The target is NH(3)-dependent NAD(+) synthetase, the enzyme that catalyses the last step of NAD(+) biosynthesis. Its site is a mostly helical surface, with charged and aromatic side chains, that includes the start of the chain.

Target sequence: MLNDPYQVKENVKRWIRDYFEKNGKGCFAVIGISGGKDSSVAAALCAEALGKERVVGVLMPNGIQSDIEDAKRLVDFLGIPYLAVNIGTAVAALCQELEKDSAFQNIVGSPELSKDSKLNLPARIRMTTLYAVAQSLPGGGRVANTCNRSEDYVGYSTKYGDSAGDFSPLSDFLVEEVKELGYALGLPEELIEKTPSDGLSGSSDEEKLGFSYQTLSRYMITGVCEDGAVKEKIDRLHRQNLHKLLPIPAYKKQ

Starting design, a 66-residue minibinder with an opening loop and two helices: GMPDPYMDITPEQAAETRRVLAALQRRRDAIKARTGGEATRELKDVLIQIHYHKLVLKQYERQLAQ

Computed backbone of the complex, before any changes:
């Protein structure tokens, strides 16, 4: 738990202002709005730091999406400019172009994209959309990465999808700490307490992971996890996904 | 003092936490009735405390289930 969530809020706002002064003078903060706590807290922090007119929310439903109203509720609550782009057609079109290609079928040994490719493709299309918006804005934009420390530790992100961005205000905070910031920002309880999900798979994060974020936080803070299978799973996920947090490995000449 | 939601919780701590949580929830409701739900500093503080006490009880429930 944060020692002083109000001071932490002010510290993050100052860091955002400093980032934009150095790296994004005149730029908008461009943020994908899912209606979940992380995007909501990130958008509120940026709106308080930069002014609501310098934040652009981008709602990106994938076809019919039951939680789109939570995303709209947030942008209306903050009073930020926003647009909505249904990415379903773009995702389907890319899948179709690949799956109809005979060379694809022959090389892959299947008429279809793999399950993992189909699962991760929407997140990459969303990131592509964010950068297309950012580069079209007068004065430019900078894309927010809204991942938190808990998600980053176990690699619960799509590489070059939601794991990408130009600045990352939440990456040092556990799930529980992001919620504290949400309350300190005065966000509606319903948006803060919404069950974490990617909005794409129809499952919660914890259902997909097989453990709660509080179990993960306890393990990260204390080193204690009584369930040996869960501990092994957390350690494996951390080790296997660390590459998502590191620079691209690059050969350096001698 | 206050129990750590990332450490083992005793039955006595859980019982006290339930009592305090109920009081915090009544205080939240009274604040909202008085202010129309405005996100005052008083309301923000109460919501943060509710969040903390709920985490303590979730840790206790996990202990009971193992």
């Amino acid at each position: 738990m944060l020692n002083d969530p109000y001071q932490v809020k002010e510290n993050v706002k100052r860091w955002i202002r400093d980032y934009f002064e150095k790296n994004g003078k005149g730029c908008f903060a461009v943020i994908g709005i899912s209606g979940g706590k992380d995007s909501s807290v990130a958008a509120a922090l940026c709106a308080e730091a930069l002014g609501k007119e310098r934040v652009v929310g981008v709602l990106m439903p994938n076809g019919i999406q039951s939680d789109i109203e939570d995303a709209k509720r947030l942008v209306d609550f903050l009073g930020i400019p926003y647009l909505a782009v249904n990415i379903g057609t773009a995702v389907a079109a890319l899948c179709q172009e690949l799956e109809k290609d005979s060379a694809f079928q022959n090389i892959v040994g299947s008429p279809e994209l793999s399950k993992d490719s189909k699962l991760n493709l929407p997140a990459r299309i969303r990131m592509t959309t964010l950068y297309a918006v950012a580069q079209s804005l007068p004065g430019g934009g900078r894309v927010a990465n809204t991942c938190n420390r808990s998600e980053d530790y176990v690699g619960y992100s799509t590489k070059y999808g939601d794991s990408a961005g130009d600045f990352s205000p939440l990456s040092d905070f556990l799930v529980e700490e992001v919620k504290e910031l949400g309350y300190a920002l005065g966000l509606p309880e319903e948006l803060i307490e919404k069950t974490p999900s990617d909005g794409l798979s129809g499952s919660s994060d914890e259902e997909k992971l097989g453990f709660s974020y509080q179990t993960l936080s306890r393990y990260m803070i204390t080193g204690v996890c009584e369930d040996g299978a869960v501990k092994e799973k957390i350690d494996r996920l951390h080790r296997q996904n660390l590459h998502k947090l590191l620079p691209i490995p690059a050969y350096k000449k001698q | 003092g206050m129990p750590d939601p990332y450490m083992d919780i005793t039955p006595e701590q859980a019982a006290e936490t339930r009592r305090v949580l109920a009081a915090l929830q009544r205080r939240r409701d009274a604040i909202k009735a008085r202010t129309g739900g405005e996100a005052t500093r008083e309301l923000k503080d109460v919501l943060i405390q509710i969040h903390y006490h709920k985490l303590v009880l979730k840790q206790y429930e996990r202990q009971l289930a193992q």

All structures and binding outcomes described here are computed predictions, and none has been measured.

## Trial 1: D8W

Problem: What happens when D8W puts a tryptophan in the binder's opening loop?

Solution: The mutation is predicted to be severely damaging, so the starting design remains the baseline, the best design so far. Binder Asp8 forms a salt bridge with target Arg218, close to the like-charged target Glu226. With tryptophan, the binder cannot be placed reliably. A bulky, neutral ring probably suits this charged patch poorly.

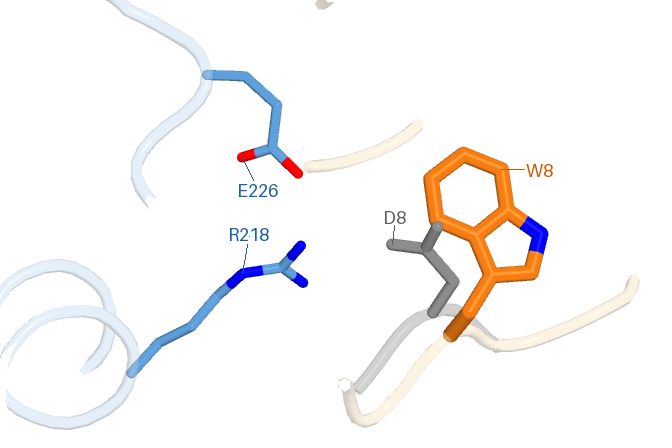
D8W is overlaid on the baseline pose, with the old side chain in gray, the new one in orange, and target Arg218 and Glu226 in blue. In every panel, a dashed line is a polar contact in that particular model; the discussion ignores those that don't recur across predictions.

## Trial 2: K32M

Problem: Methionine is about as long as lysine but uncharged. How does K32M fare in the binder's first helix?

Solution: It is predicted to be highly damaging. Binder Lys32 makes a salt bridge with target Glu189, which methionine cannot do, and the variant has no dependable binding arrangement. The charge seems to matter more than the length.

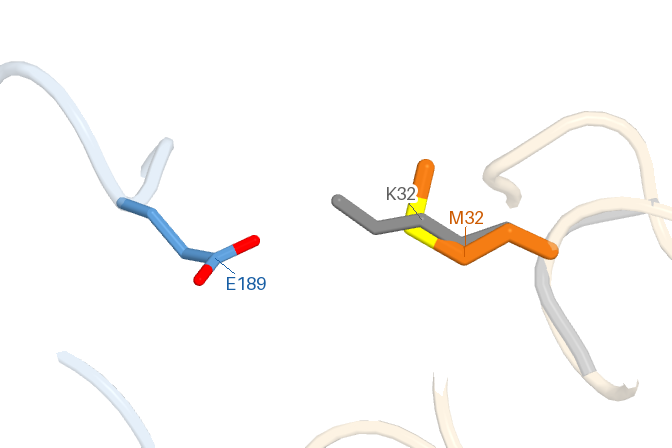
K32M is overlaid on the baseline pose beside target Glu189.

## Trial 3: R28Y

Problem: What does R28Y do, one turn earlier in the same helix?

Solution: This too is predicted to be strongly damaging. In the baseline, binder Arg28 also pairs with target Glu189. With tyrosine, the binder's position becomes uncertain, and either the lost charge or the rigid ring could be responsible.

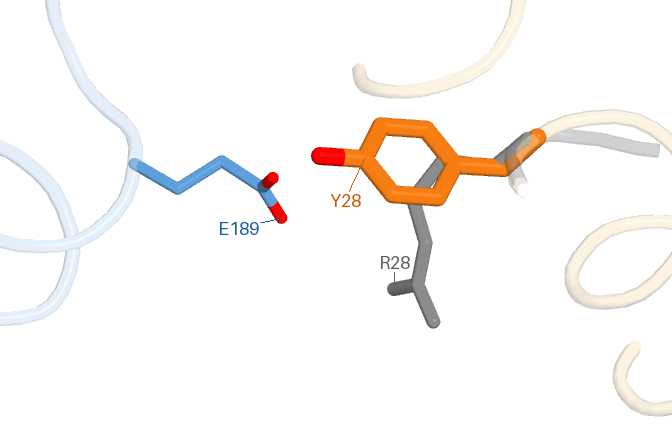
R28Y is laid onto the baseline pose near target Glu189.

## Trial 4: R41Y

Problem: How does the same exchange play out in the binder's second helix, as R41Y?

Solution: The prediction is that it is severely damaging. Binder Arg41 rests against target Tyr6. Two tyrosines can stack in principle, but no convincing complex emerges, suggesting a need for flexibility or positive charge here.

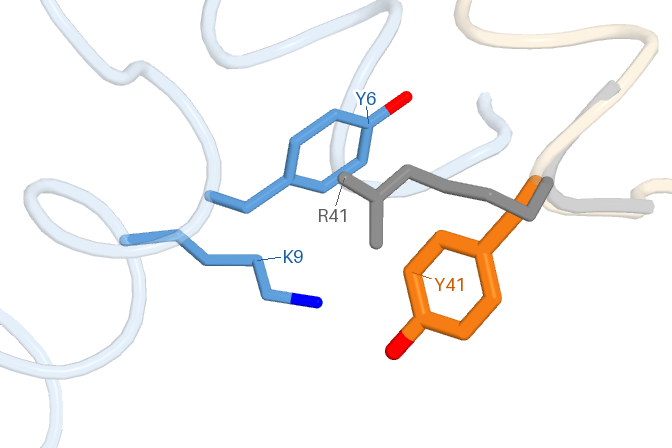
R41Y is overlaid on the baseline pose with target Tyr6 and Lys9.

## Trial 5: R41H

Problem: What about a smaller ring at that position, with R41H?

Solution: Histidine is also predicted to be highly damaging. Where arginine lies against target Tyr6, this variant offers no trustworthy structure to compare. Histidine is shorter and mostly neutral, so it may lack the reach or the charge.

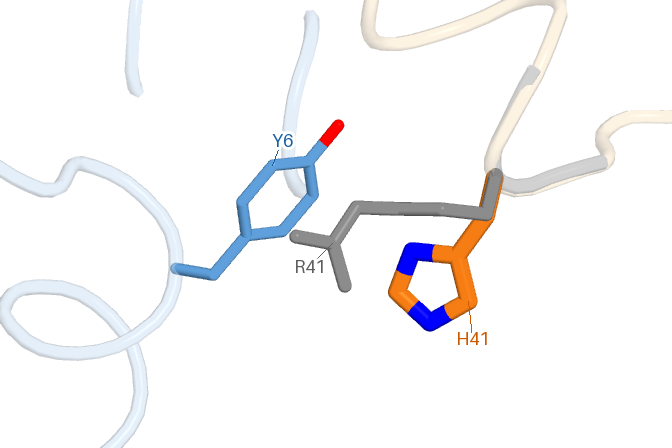
R41H is laid onto the baseline pose beside target Tyr6.

## Trial 6: M7E

Problem: M7E trades a hydrophobic side chain for an acid in the binder's opening loop. What follows?

Solution: The mutation is predicted to be advantageous and enters the baseline. Both methionine and glutamate only graze target Arg218 and Thr222, so direct contacts do not explain the gain. Longer-range attraction to the arginine is one possibility.

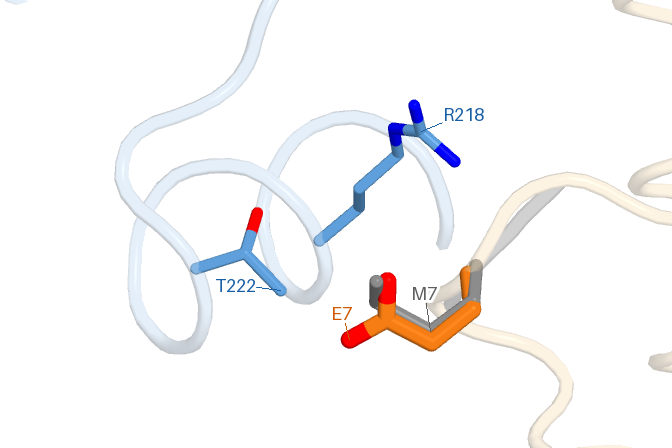
M7E is shown near target Arg218 and Thr222.

## Trial 7: P5E

Problem: What comes of adding another acid to that loop with P5E?

Solution: It is predicted to be strongly damaging. The backbone of binder Pro5 hydrogen-bonds to target Gln214, whereas glutamate bonds to the backbone of target Met1. Binder His51 gains packing against target Met1 and Glu180, but binder Leu55 stops packing against target Gln214, and binder Lys44 loses its bond to the backbone of target Ala184. Proline's rigidity may help seat the whole binder.

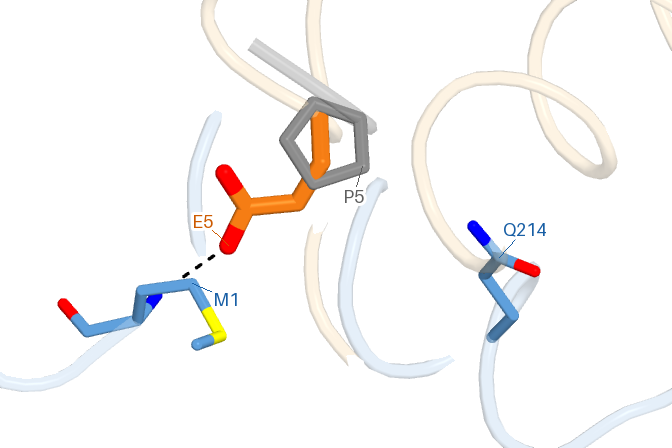
P5E appears with target Met1 and Gln214.

## Trial 8: R41K

Problem: How does the binder's second helix respond to R41K?

Solution: Lysine is predicted to be tolerated, with no clear gain, so the baseline keeps arginine. Both lie against target Tyr6. Together with the ring substitutions, this suggests that the position favors a long, flexible, positive side chain.

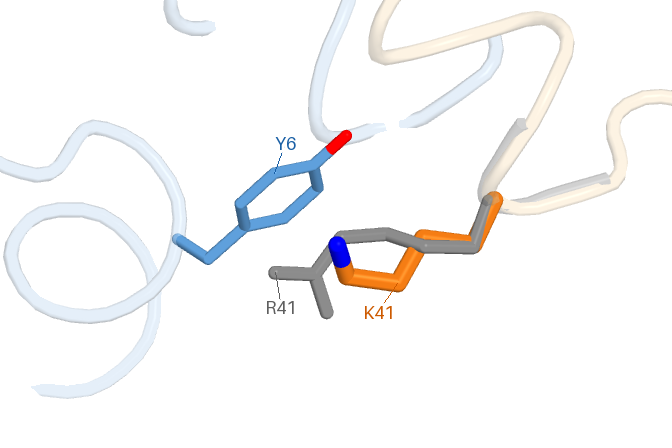
R41K is shown against target Tyr6.

## Trial 9: Q59D

Problem: Q59D places an acid late in the binder's second helix. Which way does the design move?

Solution: The change is predicted to be damaging. Binder Gln59 leans on target Arg218, and aspartate turns this into a salt bridge. However, binder Asp8 loses its own bridge to that arginine, binder Pro5 its bond to target Gln214, and binder Tyr6 its packing against target Glu176. Together, these shifts in the loop may outweigh the new contacts.

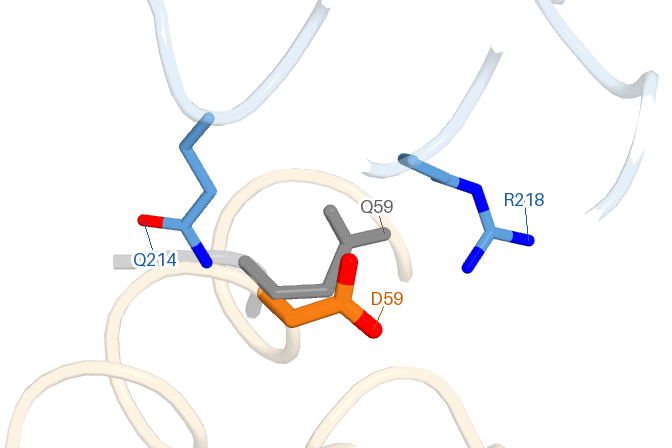
Q59D appears beside target Gln214 and Arg218.

## Trial 10: R27E

Problem: What is the effect of reversing a charge in the binder's first helix with R27E?

Solution: The reversal is predicted to be neutral and is not kept. Neither side chain makes lasting contact with the target, which probably explains why the charge matters so little.

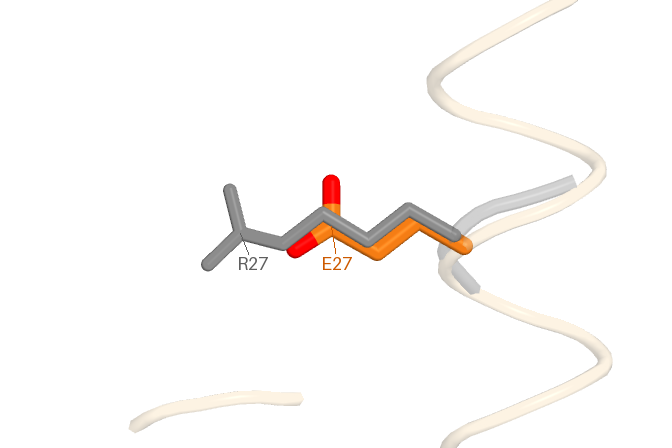
R27E is shown with no target residue close enough to draw.

## Trial 11: K58Y

Problem: K58Y brings an aromatic ring into the binder's second helix. What is the result?

Solution: It is predicted to be tolerated, and the baseline stands. Binder Lys58 only brushes target Gln214, while tyrosine packs against it and hydrogen-bonds to target Ser212. Elsewhere, binder Lys44 gains packing with target Tyr183, and binder Tyr6 loses packing with target Glu176. Added contacts need not yield a better design.

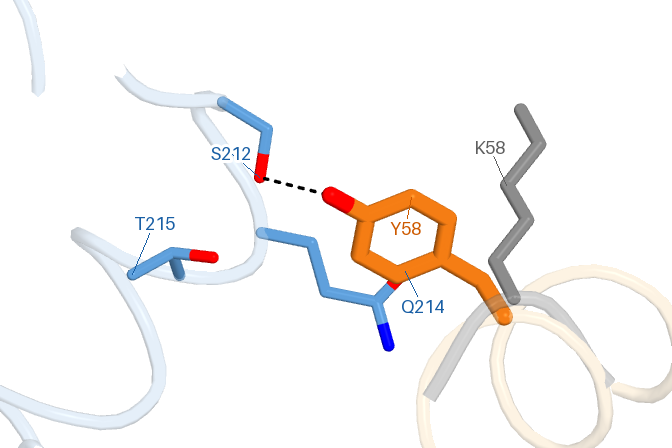
K58Y appears with target Ser212, Gln214 and Thr215.

## Trial 12: A39S

Problem: What does A39S do in the loop between the binder's helices?

Solution: Serine is predicted to be tolerated but is not carried forward. Binder Ala39 sits against target Gly186, which serine hardly reaches, and binder Lys44 loses its bond to the backbone of target Ala184. Neither contact appears decisive.

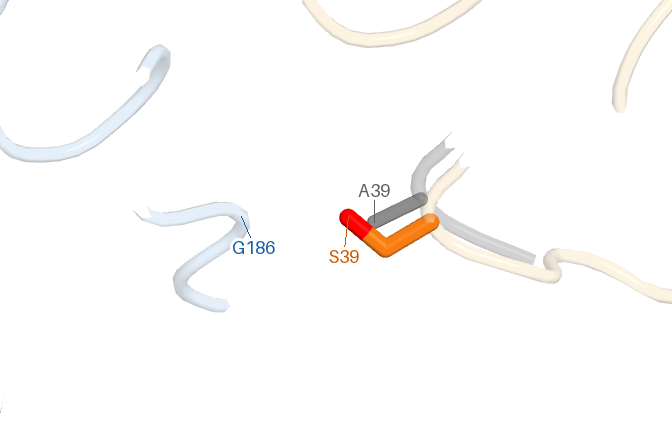
A39S is shown beside target Gly186.

## Trial 13: Y52R

Problem: Y52R replaces a ring with a positive side chain midway along the binder's second helix. How does it fare?

Solution: Arginine is predicted to be advantageous, and Y52R joins M7E in the baseline. Binder Tyr52 packs against target Met1. Arginine keeps that contact, hydrogen-bonds to the backbone of target Leu2 and forms a salt bridge with target Glu180. Nearby packing shifts too, with binder Ile48 trading target Ala184 for target Pro5. The gain plausibly comes from a long stem that preserves packing while its charged tip finds polar partners.

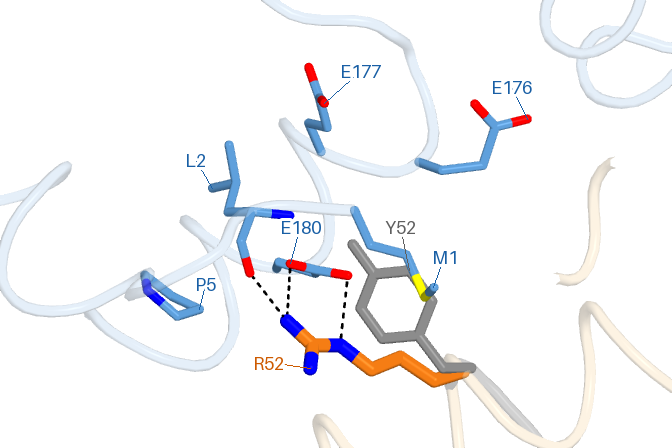
Y52R is shown among target Met1, Leu2, Pro5, Glu176, Glu177 and Glu180.

## Trial 14: L55Y

Problem: What happens one turn further along that helix with L55Y?

Solution: The mutation is predicted to be tolerated, leaving the baseline unchanged. Binder Leu55 lies against target Glu176 and Gln214. Tyrosine does the same, while also reaching target Met1 and hydrogen-bonding to target Glu176. Losses in the opening loop, including the packing of binder Tyr6 against target Arg218 and the bond from binder Pro5 to target Gln214, may offset these gains.

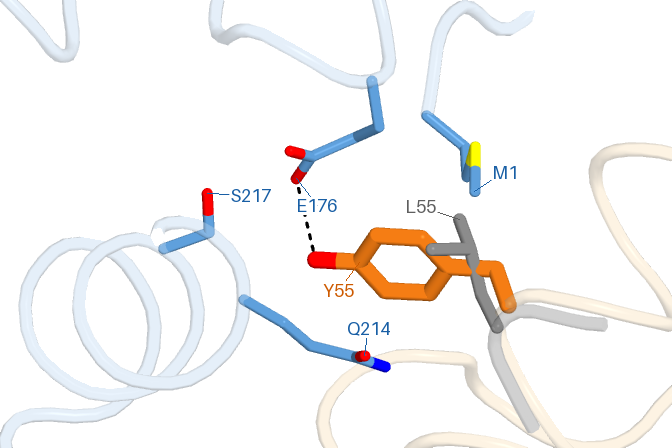
L55Y appears with target Met1, Glu176, Gln214 and Ser217.

## Trial 15: Y6D

Problem: How does the design respond when Y6D puts an acid next to binder Glu7?

Solution: This is predicted to be severely damaging. Binder Tyr6 hydrogen-bonds to target Glu176 and nestles against target Ser217, Arg218 and Ile221. Aspartate instead meets target Thr222. Binder Pro5 shifts toward target Arg218 and Thr222, and binder Asp8 loses its salt bridge. The ring apparently anchors the loop in a way that a short acid cannot.

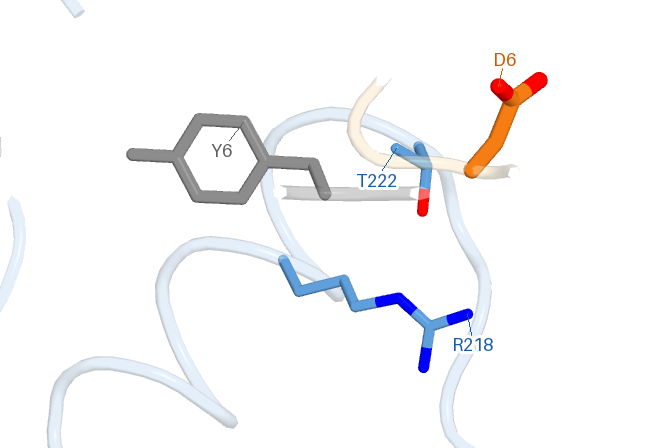
Y6D is shown near target Arg218 and Thr222, with the old binder laid onto the new pose.

## Trial 16: L55R

Problem: What does another arginine in the binder's second helix, L55R, bring about?

Solution: It is predicted to be damaging. Arginine retains leucine's contacts with target Glu176 and Gln214 and adds a salt bridge to the glutamate, but binder Pro5 loses its hold on target Met1 and Gln214. Since tyrosine is tolerated here, size alone is an unlikely cause. Partly burying a charge may cost more than the bridge returns.

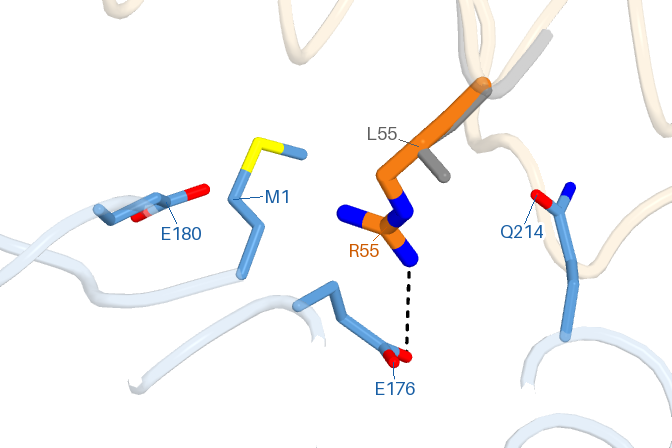
L55R appears with target Met1, Glu176, Glu180 and Gln214.

## Trial 17: D8E

Problem: D8E lengthens an acid in the binder's opening loop by one carbon. What follows?

Solution: Glutamate is predicted to be tolerated, and the baseline keeps aspartate. The salt bridge to target Arg218 disappears, while the like charge of target Glu226 stays close. That bridge therefore seems dispensable, and the D8W result more likely reflects bulk or the loss of negative charge.

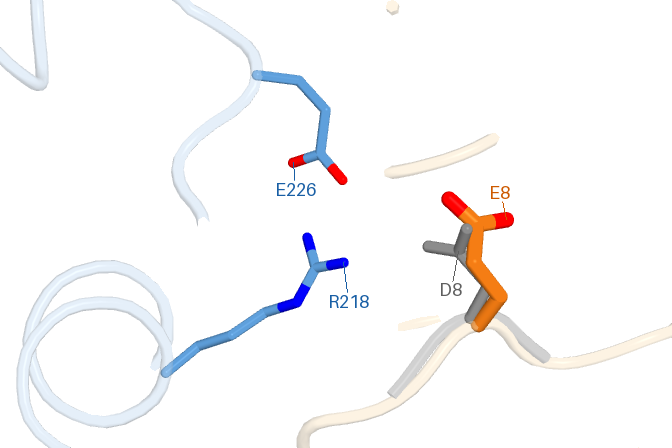
D8E is shown with target Arg218 and Glu226.

## What the target wants

The best design carries M7E+Y52R. It is predicted to be far better than the start, with a confidently modelled interface.

Final sequence: GMPDPYEDITPEQAAETRRVLAALQRRRDAIKARTGGEATRELKDVLIQIHRHKLVLKQYERQLAQ

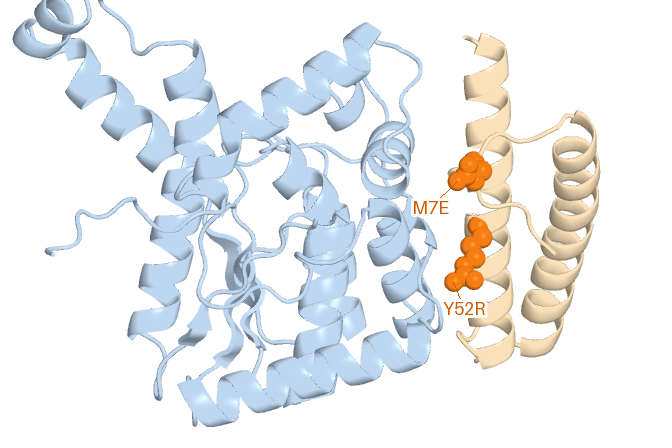
The whole final complex shows the target in pale blue and the binder in pale orange, with the M7E+Y52R side chains as orange spheres.

In the binder's opening loop, the predictions favor a rigid Pro5, an aromatic Tyr6 against target Ser217, Arg218 and Ile221, and acids at positions 7 and 8. In the first helix, they favor a positive Lys32 facing target Glu189. Binder Arg28 is also preferred over tyrosine, although its salt bridge is absent from the final model.

Along the second helix, they favor arginine or lysine at position 41 against target Tyr6, arginine at 52 reaching target Glu180, and uncharged leucine or tyrosine at 55. Binder Lys44, Asp45, Leu47, Ile48 and His51 together cover target Tyr6 and Tyr183, though no trial tests their replacement. Binder positions 27, 39 and 58 accept the mutations tried.

The predictions disfavor rings at binder positions 8, 28 and 41, methionine at 32, and acids at 5 and 6. They also disfavor aspartate at 59 and arginine at 55, where a new salt bridge comes with lost contacts in the opening loop.